The target is a bacterial Knr4/Smi1-like domain-containing protein. Its binding site spans helices and loops, with hydrophobic patches bordered by charged side chains.

Target sequence: MKLILEESEQKLTIKEIIEFEKLFNCLLPDSFKDFYLLNNGGFLPEENYNRFILGGFNSIKYGKLPIERIYKDLIEDFNNLNQMIPFAYDYGGNCFLLSLKKENSNSIFLWLIDEKELVFVCQSFDLFISYLEDDIK

Starting antibody Fv: VH: EVQLVQSGAEVKKPGASVKVSCKASGYTSTNYFIHWVRQAPGQGLEWIGYIYLLFGETTYARKFQGRVTMTADTSTSTVYMELSSLRSEDTAVYYCARPEPDTFDGFAYWGQGTLVTVSS VL: DVQVTQSPSSLSASVGDRVTITCRSSQSLVNDAGQNGLSWYLHKPGKAPQLLIYEASNRASGVPDRFSGSGSGTDFTLTISSLQPEDFATYYCQQSLGEEETFGQGTKVEIK

The two are predicted to dock like this:
């Protein structure tokens, strides 16, 4: 991956990725797992413009506020976000979600926290990352 | 359609090793697990472990740790389970099995089984 | 790690009977998605095991309606509403939440 993230958490092992997948009883896309094996969360420096206004990626297992905690907090308040993985955030505090739902599996959505609205972003994590890499050059 | 085809029956002496193969067809991704399960005569099903083909990562039941090795040849879609230091109580039918794609729960596909007999 | 225990170990029944088998887990089997990592299998000598139920209550493809699974957390039940001749077999529960994906000891359903 061409993205350079700052303040990534402790690197994940393959067994830790499997552990994460078992929490949702779902195999994650290869590109998502490869990305998190290289970079366990972290933020983009503010000087890097991107079309998503993305602030950073949430970590798995390690760190102050990993995906597991964010997910539980979200579904307590918003049942429609069940089976959606909050992997990143924008500077407005909105959540980028990877869908594990069968009807839109692997698609990326944005949860607009103030509007309480789910907006389609793109078809895959691969494509999401490619858009970011194109913008940062 | 997913199919799992195993190697044929084996007869071994105590202390030997056995290597059972399981060839998968009907699915081209390596993003899946193959589990191994056995049943000794008069006994229940016993989980041995799995191999995750995408990364080659293995997990073994504590009972088999140190005696079992699982490997994969992704070019032929074949996994192997090798059990060493065989004892008479290792006489069993050995199965490979896997879940539906994209899930961990429930082994929907099973090999036909391989009888391994350990006798002097 | 996670253990599952079946009850009864065996039972005798007639065609048409309602059969109930239970499985108890040493720990909750509910994952973060709210699903239970518990499956039920049918096994006959000389054949590979057959998946009946996954996620505690979902019938696998091609499994007749007379098979149903219920329960959540630590206590699970397989019900056969009207036993058929082909249902005389050994039944196993299996948990998939733990690192080791253990089976129950089995329940043999025999013809009376």
């Amino acid at each position: 991956m061409k993205l350079i993230l700052e303040e990534s958490e402790q690197k994940l092992t393959i067994k830790e990725i499997i552990e994460f997948e078992k929490l949702f009883n779902c195999l994650l896309p290869d590109s998502f797992k490869d990305f998190y094996l290289l970079n366990n969360g972290g933020f983009l420096p503010e000087e890097n413009y991107n079309r998503f206004i993305l602030g950073g990626f949430n970590s798995i297992k390690y760190g102050k506020l990993p995906i597991e905690r964010i997910y539980k907090d979200l579904i307590e308040d918003f049942n429609n976000l069940n089976q959606m993985i909050p992997f990143a955030y924008d500077y407005g505090g909105n959540c980028f979600l990877l869908s594990l739902k069968k009807e839109n599996s692997n698609s990326i959505f944005l949860w607009l926290i103030d509007e309480k609205e789910l907006v389609f972003v793109c078809q895959s994590f691969d494509l999401f990352i490619s858009y970011l890499e194109d913008d940062i050059k | 359609e997913v199919q799992l085809v195993q190697s044929g029956a084996e007869v071994k002496k105590p202390g030997a090793s056995v290597k059972v193969s399981c060839k998968a067809s009907g699915y081209t991704s390596t993003n899946y697990f193959i589990h191994w399960v056995r049943q000794a005569p008069g006994q229940g099903l016993e989980w041995i472990g799995y191999i995750y083909l995408l990364f080659g990562e293995t997990t073994y039941a504590r009972k088999f740790q140190g005696r079992v090795t699982m490997t994969a040849d992704t070019s032929t879609s074949t996994v192997y389970m090798e059990l060493s230091s065989l004892r008479s109580e290792d006489t069993a039918v050995y199965y490979c099995a896997r879940p539906e794609p994209d899930t961990f729960d429930g082994f929907a596909y099973w090999g036909q089984g391989t009888l391994v007999t350990v006798s002097s | 790690d996670v253990q599952v225990t079946q009850s009864p170990s065996s039972l005798s029944a007639s065609v048409g009977d309602r059969v109930t088998i239970t499985c108890r887990s040493s720990q909750s089997l509910v994952n973060d998605a709210g699903q239970n990592g518990l499956s039920w299998y049918l096994h006959k000598p000389g054949k590979a095991p057959q998946l009946l139920i996954y996620e505690a209550s979902n019938r696998a493809s091609g499994v007749p309606d007379r098979f149903s699974g219920s329960g959540s957390g630590t206590d699970f039940t397989l019900t056969i509403s009207s036993l058929q001749p082909e249902d005389f077999a050994t039944y196993y529960c299996q948990q998939s939440l733990g690192e080791e994906e253990t089976f129950g000891q089995g329940t043999k359903v025999e013809i009376k």

All structures and outcomes here are computed predictions, with no experimental test behind them. Binder residues are marked HC (heavy chain) or LC (light chain), unmarked residues are the target's, and numbering is sequential along each chain.

Problem 1. How does LC Q35N, in CDR-L1, compare with the starting design?

Solution. Predicted binding is essentially unchanged, so the start remains the running best. Glutamine only grazes Phe24, Asn25 and Gln83. Asparagine hydrogen-bonds to the Leu23 backbone, but LC Asp32 and LC Ala33 lose their bonds there, perhaps an even trade.

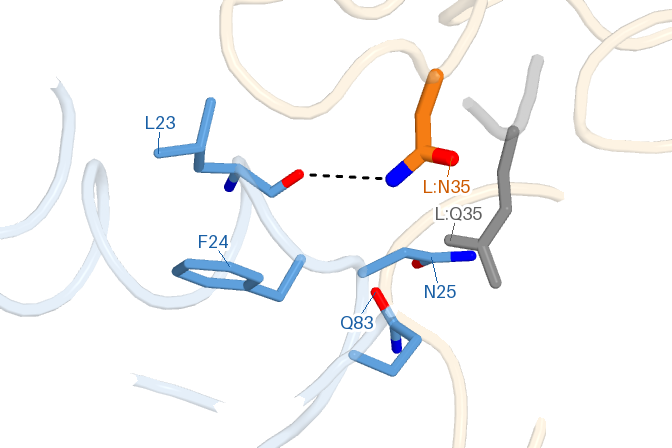
LC Q35N (old side chain gray, new orange) beside target Leu23, Phe24, Asn25 and Gln83 (blue). In every panel, a dashed line is a polar contact in that particular model; a bond that most other predictions lack is treated as absent in the text.

Problem 2. What follows from HC L54R in CDR-H2 with HC F104L in CDR-H3?

Solution. The pair brings a predicted gain and is carried forward. Arginine keeps leucine's packing against Asp30 and adds salt bridges to Asp30 and Asp34. HC Leu104 covers the same surface as phenylalanine, though without its backbone bond to Asn25. Charge pairing is the likely benefit, but neither swap is tested alone.

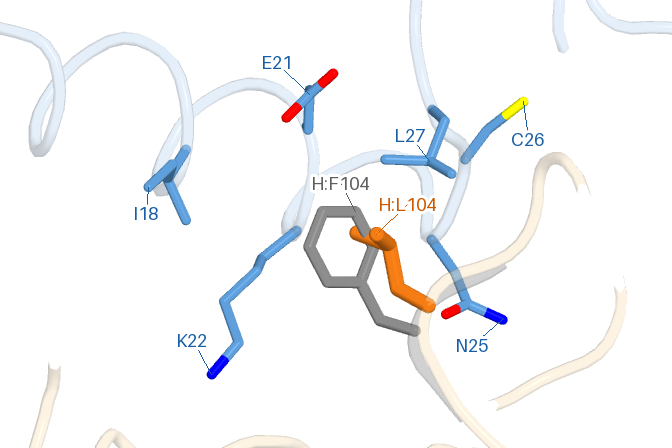
HC F104L among target Glu21, Lys22, Asn25, Cys26 and Leu27.

Problem 3. What do HC Y52R in CDR-H2 and LC D32Y in CDR-L1 do?

Solution. They are predicted to diminish binding sharply and are dropped. In the running best, HC Tyr52 rests on Ile18 and Leu27 and hydrogen-bonds to Lys33, while LC Asp32 pairs with Lys72. The variant cannot be placed reliably, so repulsion between arginine and Lys33 is only a guess.

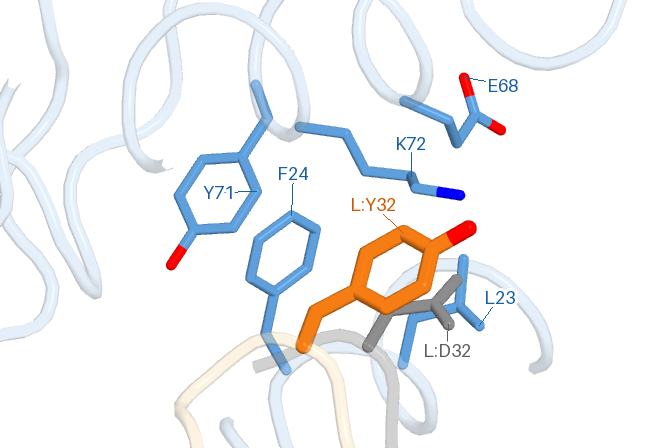
LC D32Y near target Leu23, Glu68, Tyr71 and Lys72.

Problem 4. How does HC F33N in CDR-H1 fare alongside HC F55M in CDR-H2?

Solution. A large predicted loss rules the pair out. HC Phe33 ordinarily covers Ile18 and Leu27, and HC Phe55 covers Ile14 and Leu37. The new arrangement is uncertain, but polar asparagine seems poorly suited to such a hydrophobic surface.

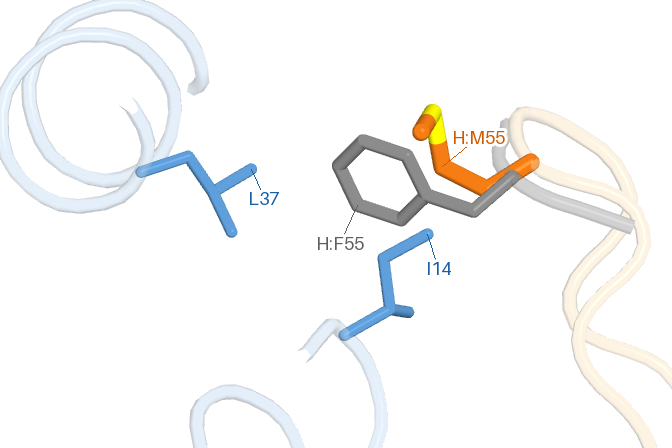
HC F55M, overlaid on the earlier pose, with target Ile14 and Leu37.

Problem 5. What if HC F33R accompanies the reversal HC L104F?

Solution. The result is a predicted loss, and the running best stands. Arginine gives up packing on Ile18 and Leu27 for a salt bridge to Glu21, while the restored phenylalanine bonds to Asn25 through its backbone but no longer packs on Asn25 or Cys26. The polar contacts may not repay the lost packing.

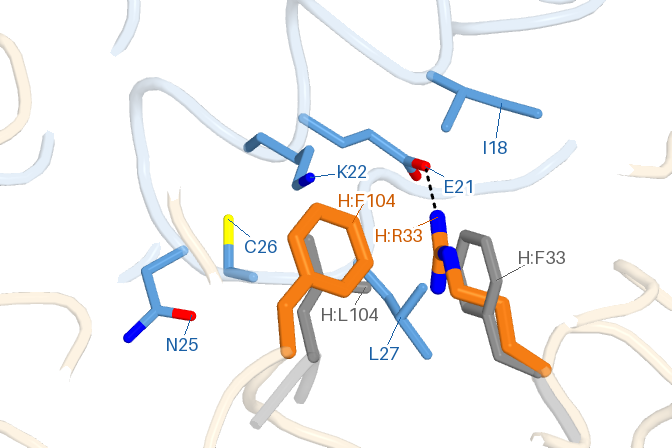
HC L104F and HC F33R with target Ile18, Glu21, Asn25 and Leu27.

Problem 6. What comes of HC E57I in CDR-H2 plus LC E99D in CDR-L3?

Solution. Predicted binding falls steeply, and neither swap is kept. HC Glu57 lies against Ile14, Lys15 and Ile18 and forms a salt bridge to Lys15, whereas LC Glu99 merely brushes Lys22. Isoleucine cannot make that bridge, a plausible cause, though there is no dependable structure to check.

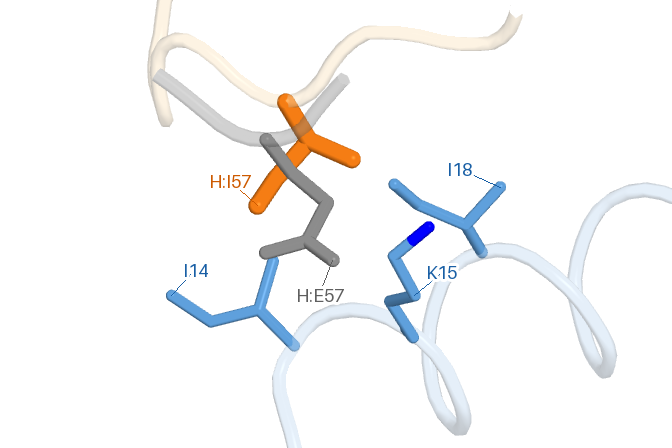
HC E57I beside target Ile14, Lys15 and Ile18.

Problem 7. And if HC E57I is paired with HC L104F instead?

Solution. This round also gives a large predicted loss and is set aside. The variant's contacts are again unresolved, including those around Asn25, where HC Leu104 sits. Suspicion falls on the shared swap, HC E57I, although it is never isolated.

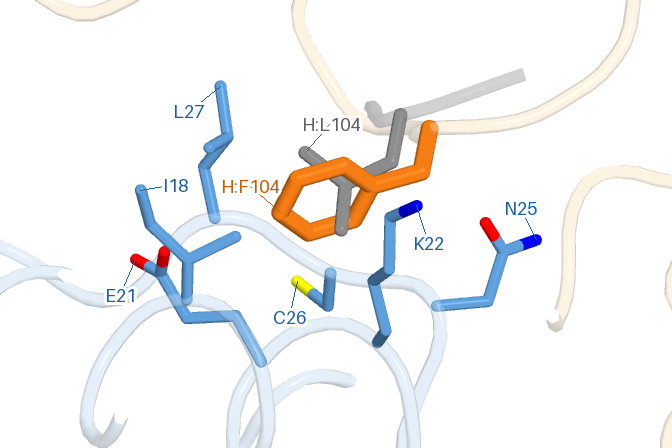
HC L104F among target Glu21, Lys22, Asn25, Cys26 and Leu27.

Problem 8. What does HC F55L do alone?

Solution. Predicted binding holds level, and phenylalanine stays. The smaller leucine reaches Ile14 but not Leu37. Lys15 loses its links to HC Glu57 and HC Thr58 but gains a salt bridge from LC Glu99, which may compensate.

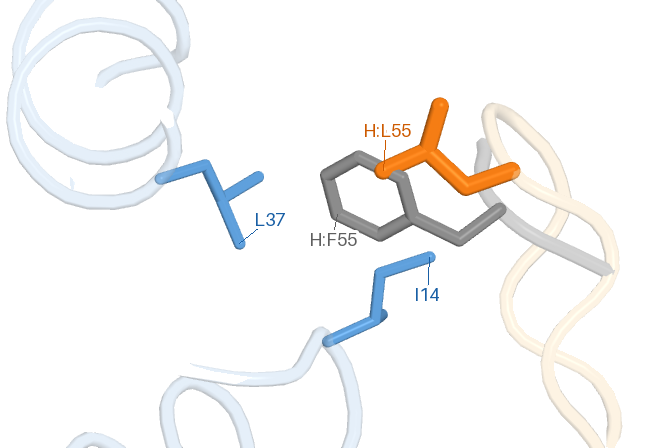
HC F55L with target Ile14 and Leu37.

Problem 9. How do HC Y52I and, in CDR-L1, LC A33D fare together?

Solution. They are predicted to diminish binding and are left behind. Isoleucine retains Ile18 but loses tyrosine's contacts with Leu27 and Lys33. Aspartate gains hydrogen bonds to Tyr71 and Gln83 while losing alanine's backbone bond to Leu23. HC Asn31 also lets go of the Leu28 backbone, and the losses apparently dominate.

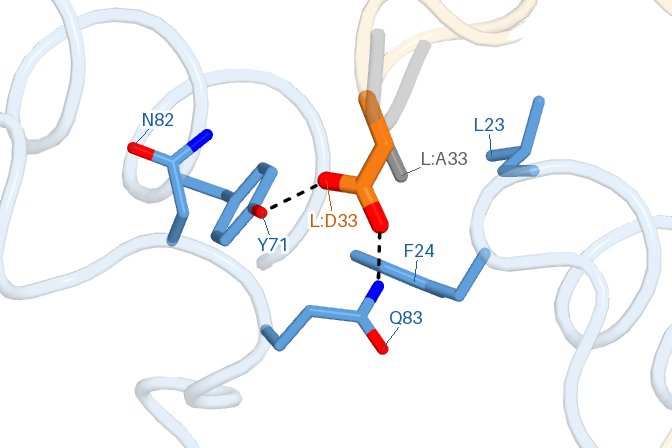
LC A33D near target Leu23, Phe24, Tyr71 and Gln83.

Problem 10. What is the effect of LC G37L in CDR-L1?

Solution. A large predicted gain makes this the running best. Glycine has no lasting target contact, whereas leucine packs against Asn25. HC Tyr50 also meets Ile18, and LC Asn31 bonds to the backbones of Lys22 and Leu23. The added side chain probably fills a gap and settles the neighbouring loops.

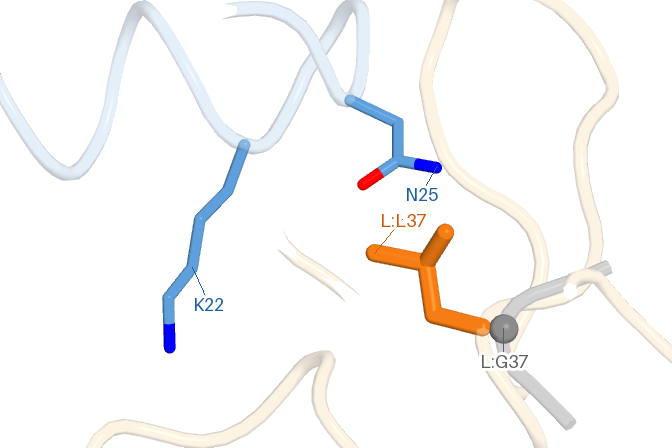
LC G37L beside target Lys22 and Asn25.

Problem 11. What about HC F33Y with LC L97D in CDR-L3?

Solution. The prediction is about even, so neither is adopted. Tyrosine preserves the ring's packing on Ile18 and Leu27 and adds a hydrogen bond to Glu21. Aspartate loses leucine's faint touch on Lys22. Lost CDR-L1 bonds to the target backbone may offset the additions.

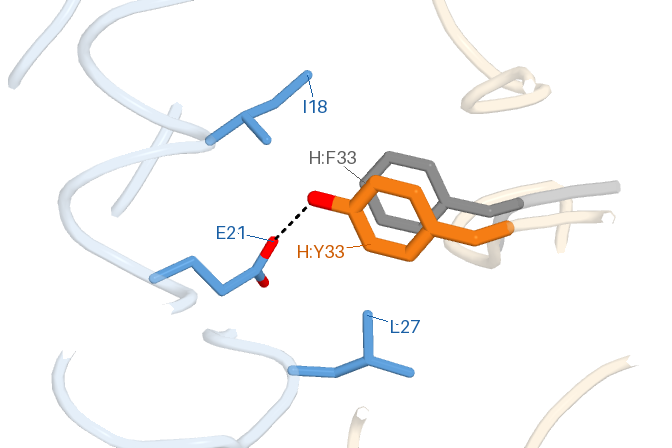
HC F33Y with target Ile18, Glu21 and Leu27.

Problem 12. What happens with HC R54H and the reversal LC L37G?

Solution. The predicted loss is large, and the running best is retained. Histidine still touches Asp30 but replaces the salt bridges with a hydrogen bond to Asp34. Glycine abandons Asn25. Round 10 suggests that this reversal could explain much of the loss, leaving histidine's share unclear.

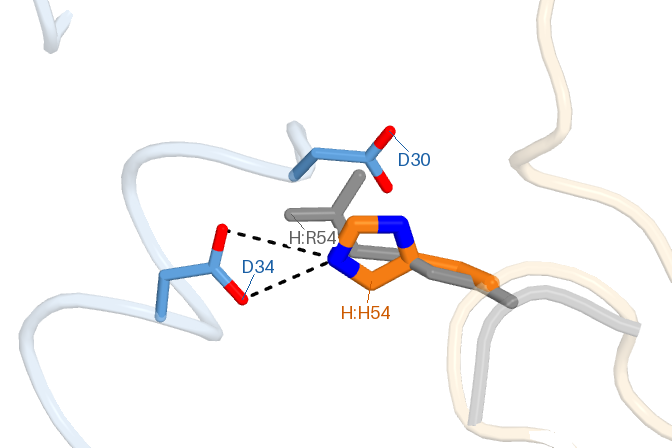
HC R54H beside target Asp30 and Asp34.

Problem 13. How do HC Y52W and HC T59K, both in CDR-H2, perform?

Solution. They are predicted to diminish binding greatly and are discarded. Tryptophan packs against Ile14, Ile18 and Lys33 but lacks tyrosine's hydrogen bond to Lys33. Where threonine skims Lys15, lysine brings a like charge close, and the bridge from LC Glu99 to Lys15 disappears. Either swap could be responsible.

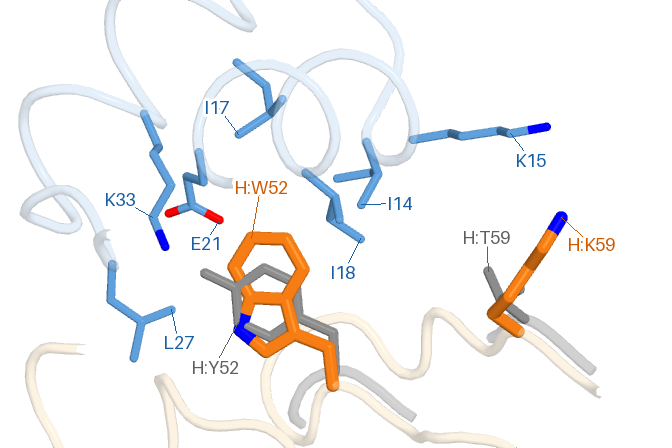
HC Y52W and HC T59K with target Ile14, Lys15, Ile18 and Lys33.

Problem 14. What results from HC F55Y with LC D32L?

Solution. The pair is predicted to boost binding strongly and joins the running best. Tyrosine still covers Ile14 and Leu37 and adds a hydrogen bond to Asp34. Leucine keeps aspartate's contacts with Leu23 and extends the packing to Glu68 and Tyr71, possibly also relieving repulsion from Glu68. The credit cannot be divided between the swaps.

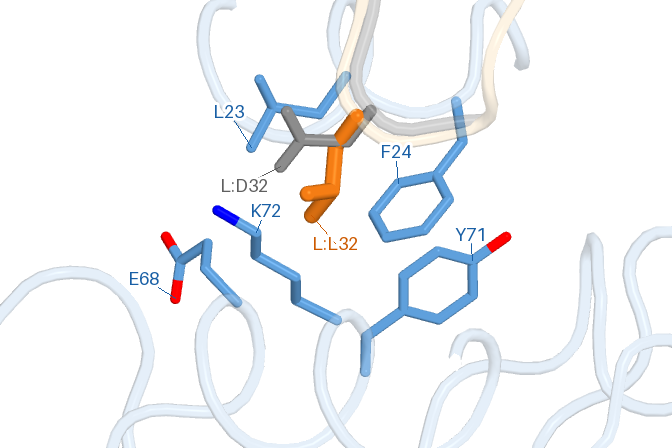
LC D32L near target Leu23, Glu68 and Tyr71.

Problem 15. What do LC Q35P in CDR-L1 and LC E101D in CDR-L3 yield?

Solution. They yield a large predicted loss and are not kept. LC Gln35 now hydrogen-bonds to the Phe24 backbone, a contact that proline loses, and the rigid ring may also strain the loop. Aspartate preserves glutamate's salt bridge to Lys22, so proline seems the likelier cause.

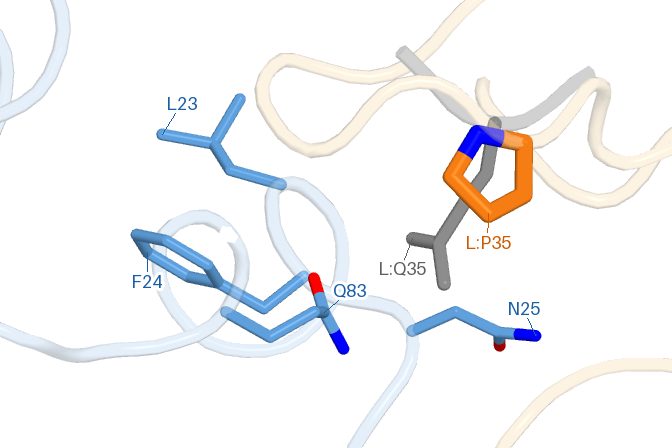
LC Q35P beside target Leu23, Phe24, Asn25 and Gln83.

The overall best design comes from round 14. It carries HC L54R, HC F55Y, HC F104L, LC D32L and LC G37L, for a large predicted gain over the start.

Final sequence: VH: EVQLVQSGAEVKKPGASVKVSCKASGYTSTNYFIHWVRQAPGQGLEWIGYIYLRYGETTYARKFQGRVTMTADTSTSTVYMELSSLRSEDTAVYYCARPEPDTLDGFAYWGQGTLVTVSS VL: DVQVTQSPSSLSASVGDRVTITCRSSQSLVNLAGQNLLSWYLHKPGKAPQLLIYEASNRASGVPDRFSGSGSGTDFTLTISSLQPEDFATYYCQQSLGEEETFGQGTKVEIK

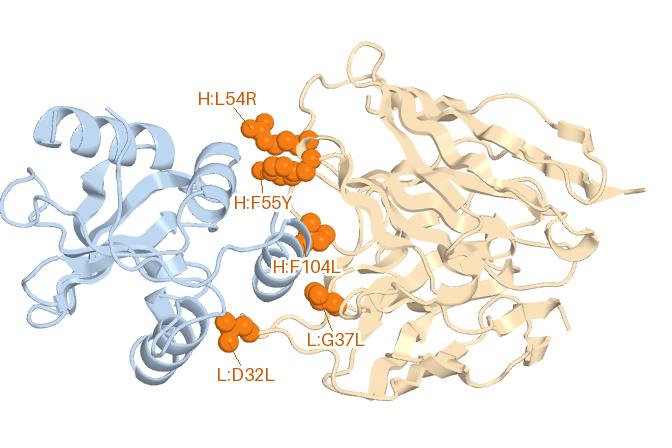
The final complex, with the target pale blue, the binder pale orange and side chains that differ from the start as orange spheres.

Against this target, the predictions favor hydrophobic cover edged with matching charges. On the heavy chain, that means phenylalanine or tyrosine at HC position 33 over Ile18 and Leu27, HC Tyr52 reaching Lys33, and HC Leu104 against the stretch around Asn25. HC Tyr55 suits Ile14, Leu37 and Asp34, though a ring there appears optional. HC Arg54 complements Asp30 and Asp34, and acidic side chains face Lys15 and Lys22.

On the light chain, the clearest preference is for LC Leu37 against Asn25, accompanied by hydrophobic LC Leu32 and a CDR-L1 that hydrogen-bonds to the target backbone from Lys22 to Phe24. With the caution that paired swaps blur blame, the predictions argue against replacing the ring at HC position 33 with a polar side chain, replacing HC Tyr52, removing the acid or adding a positive charge beside Lys15, and placing proline at LC position 35.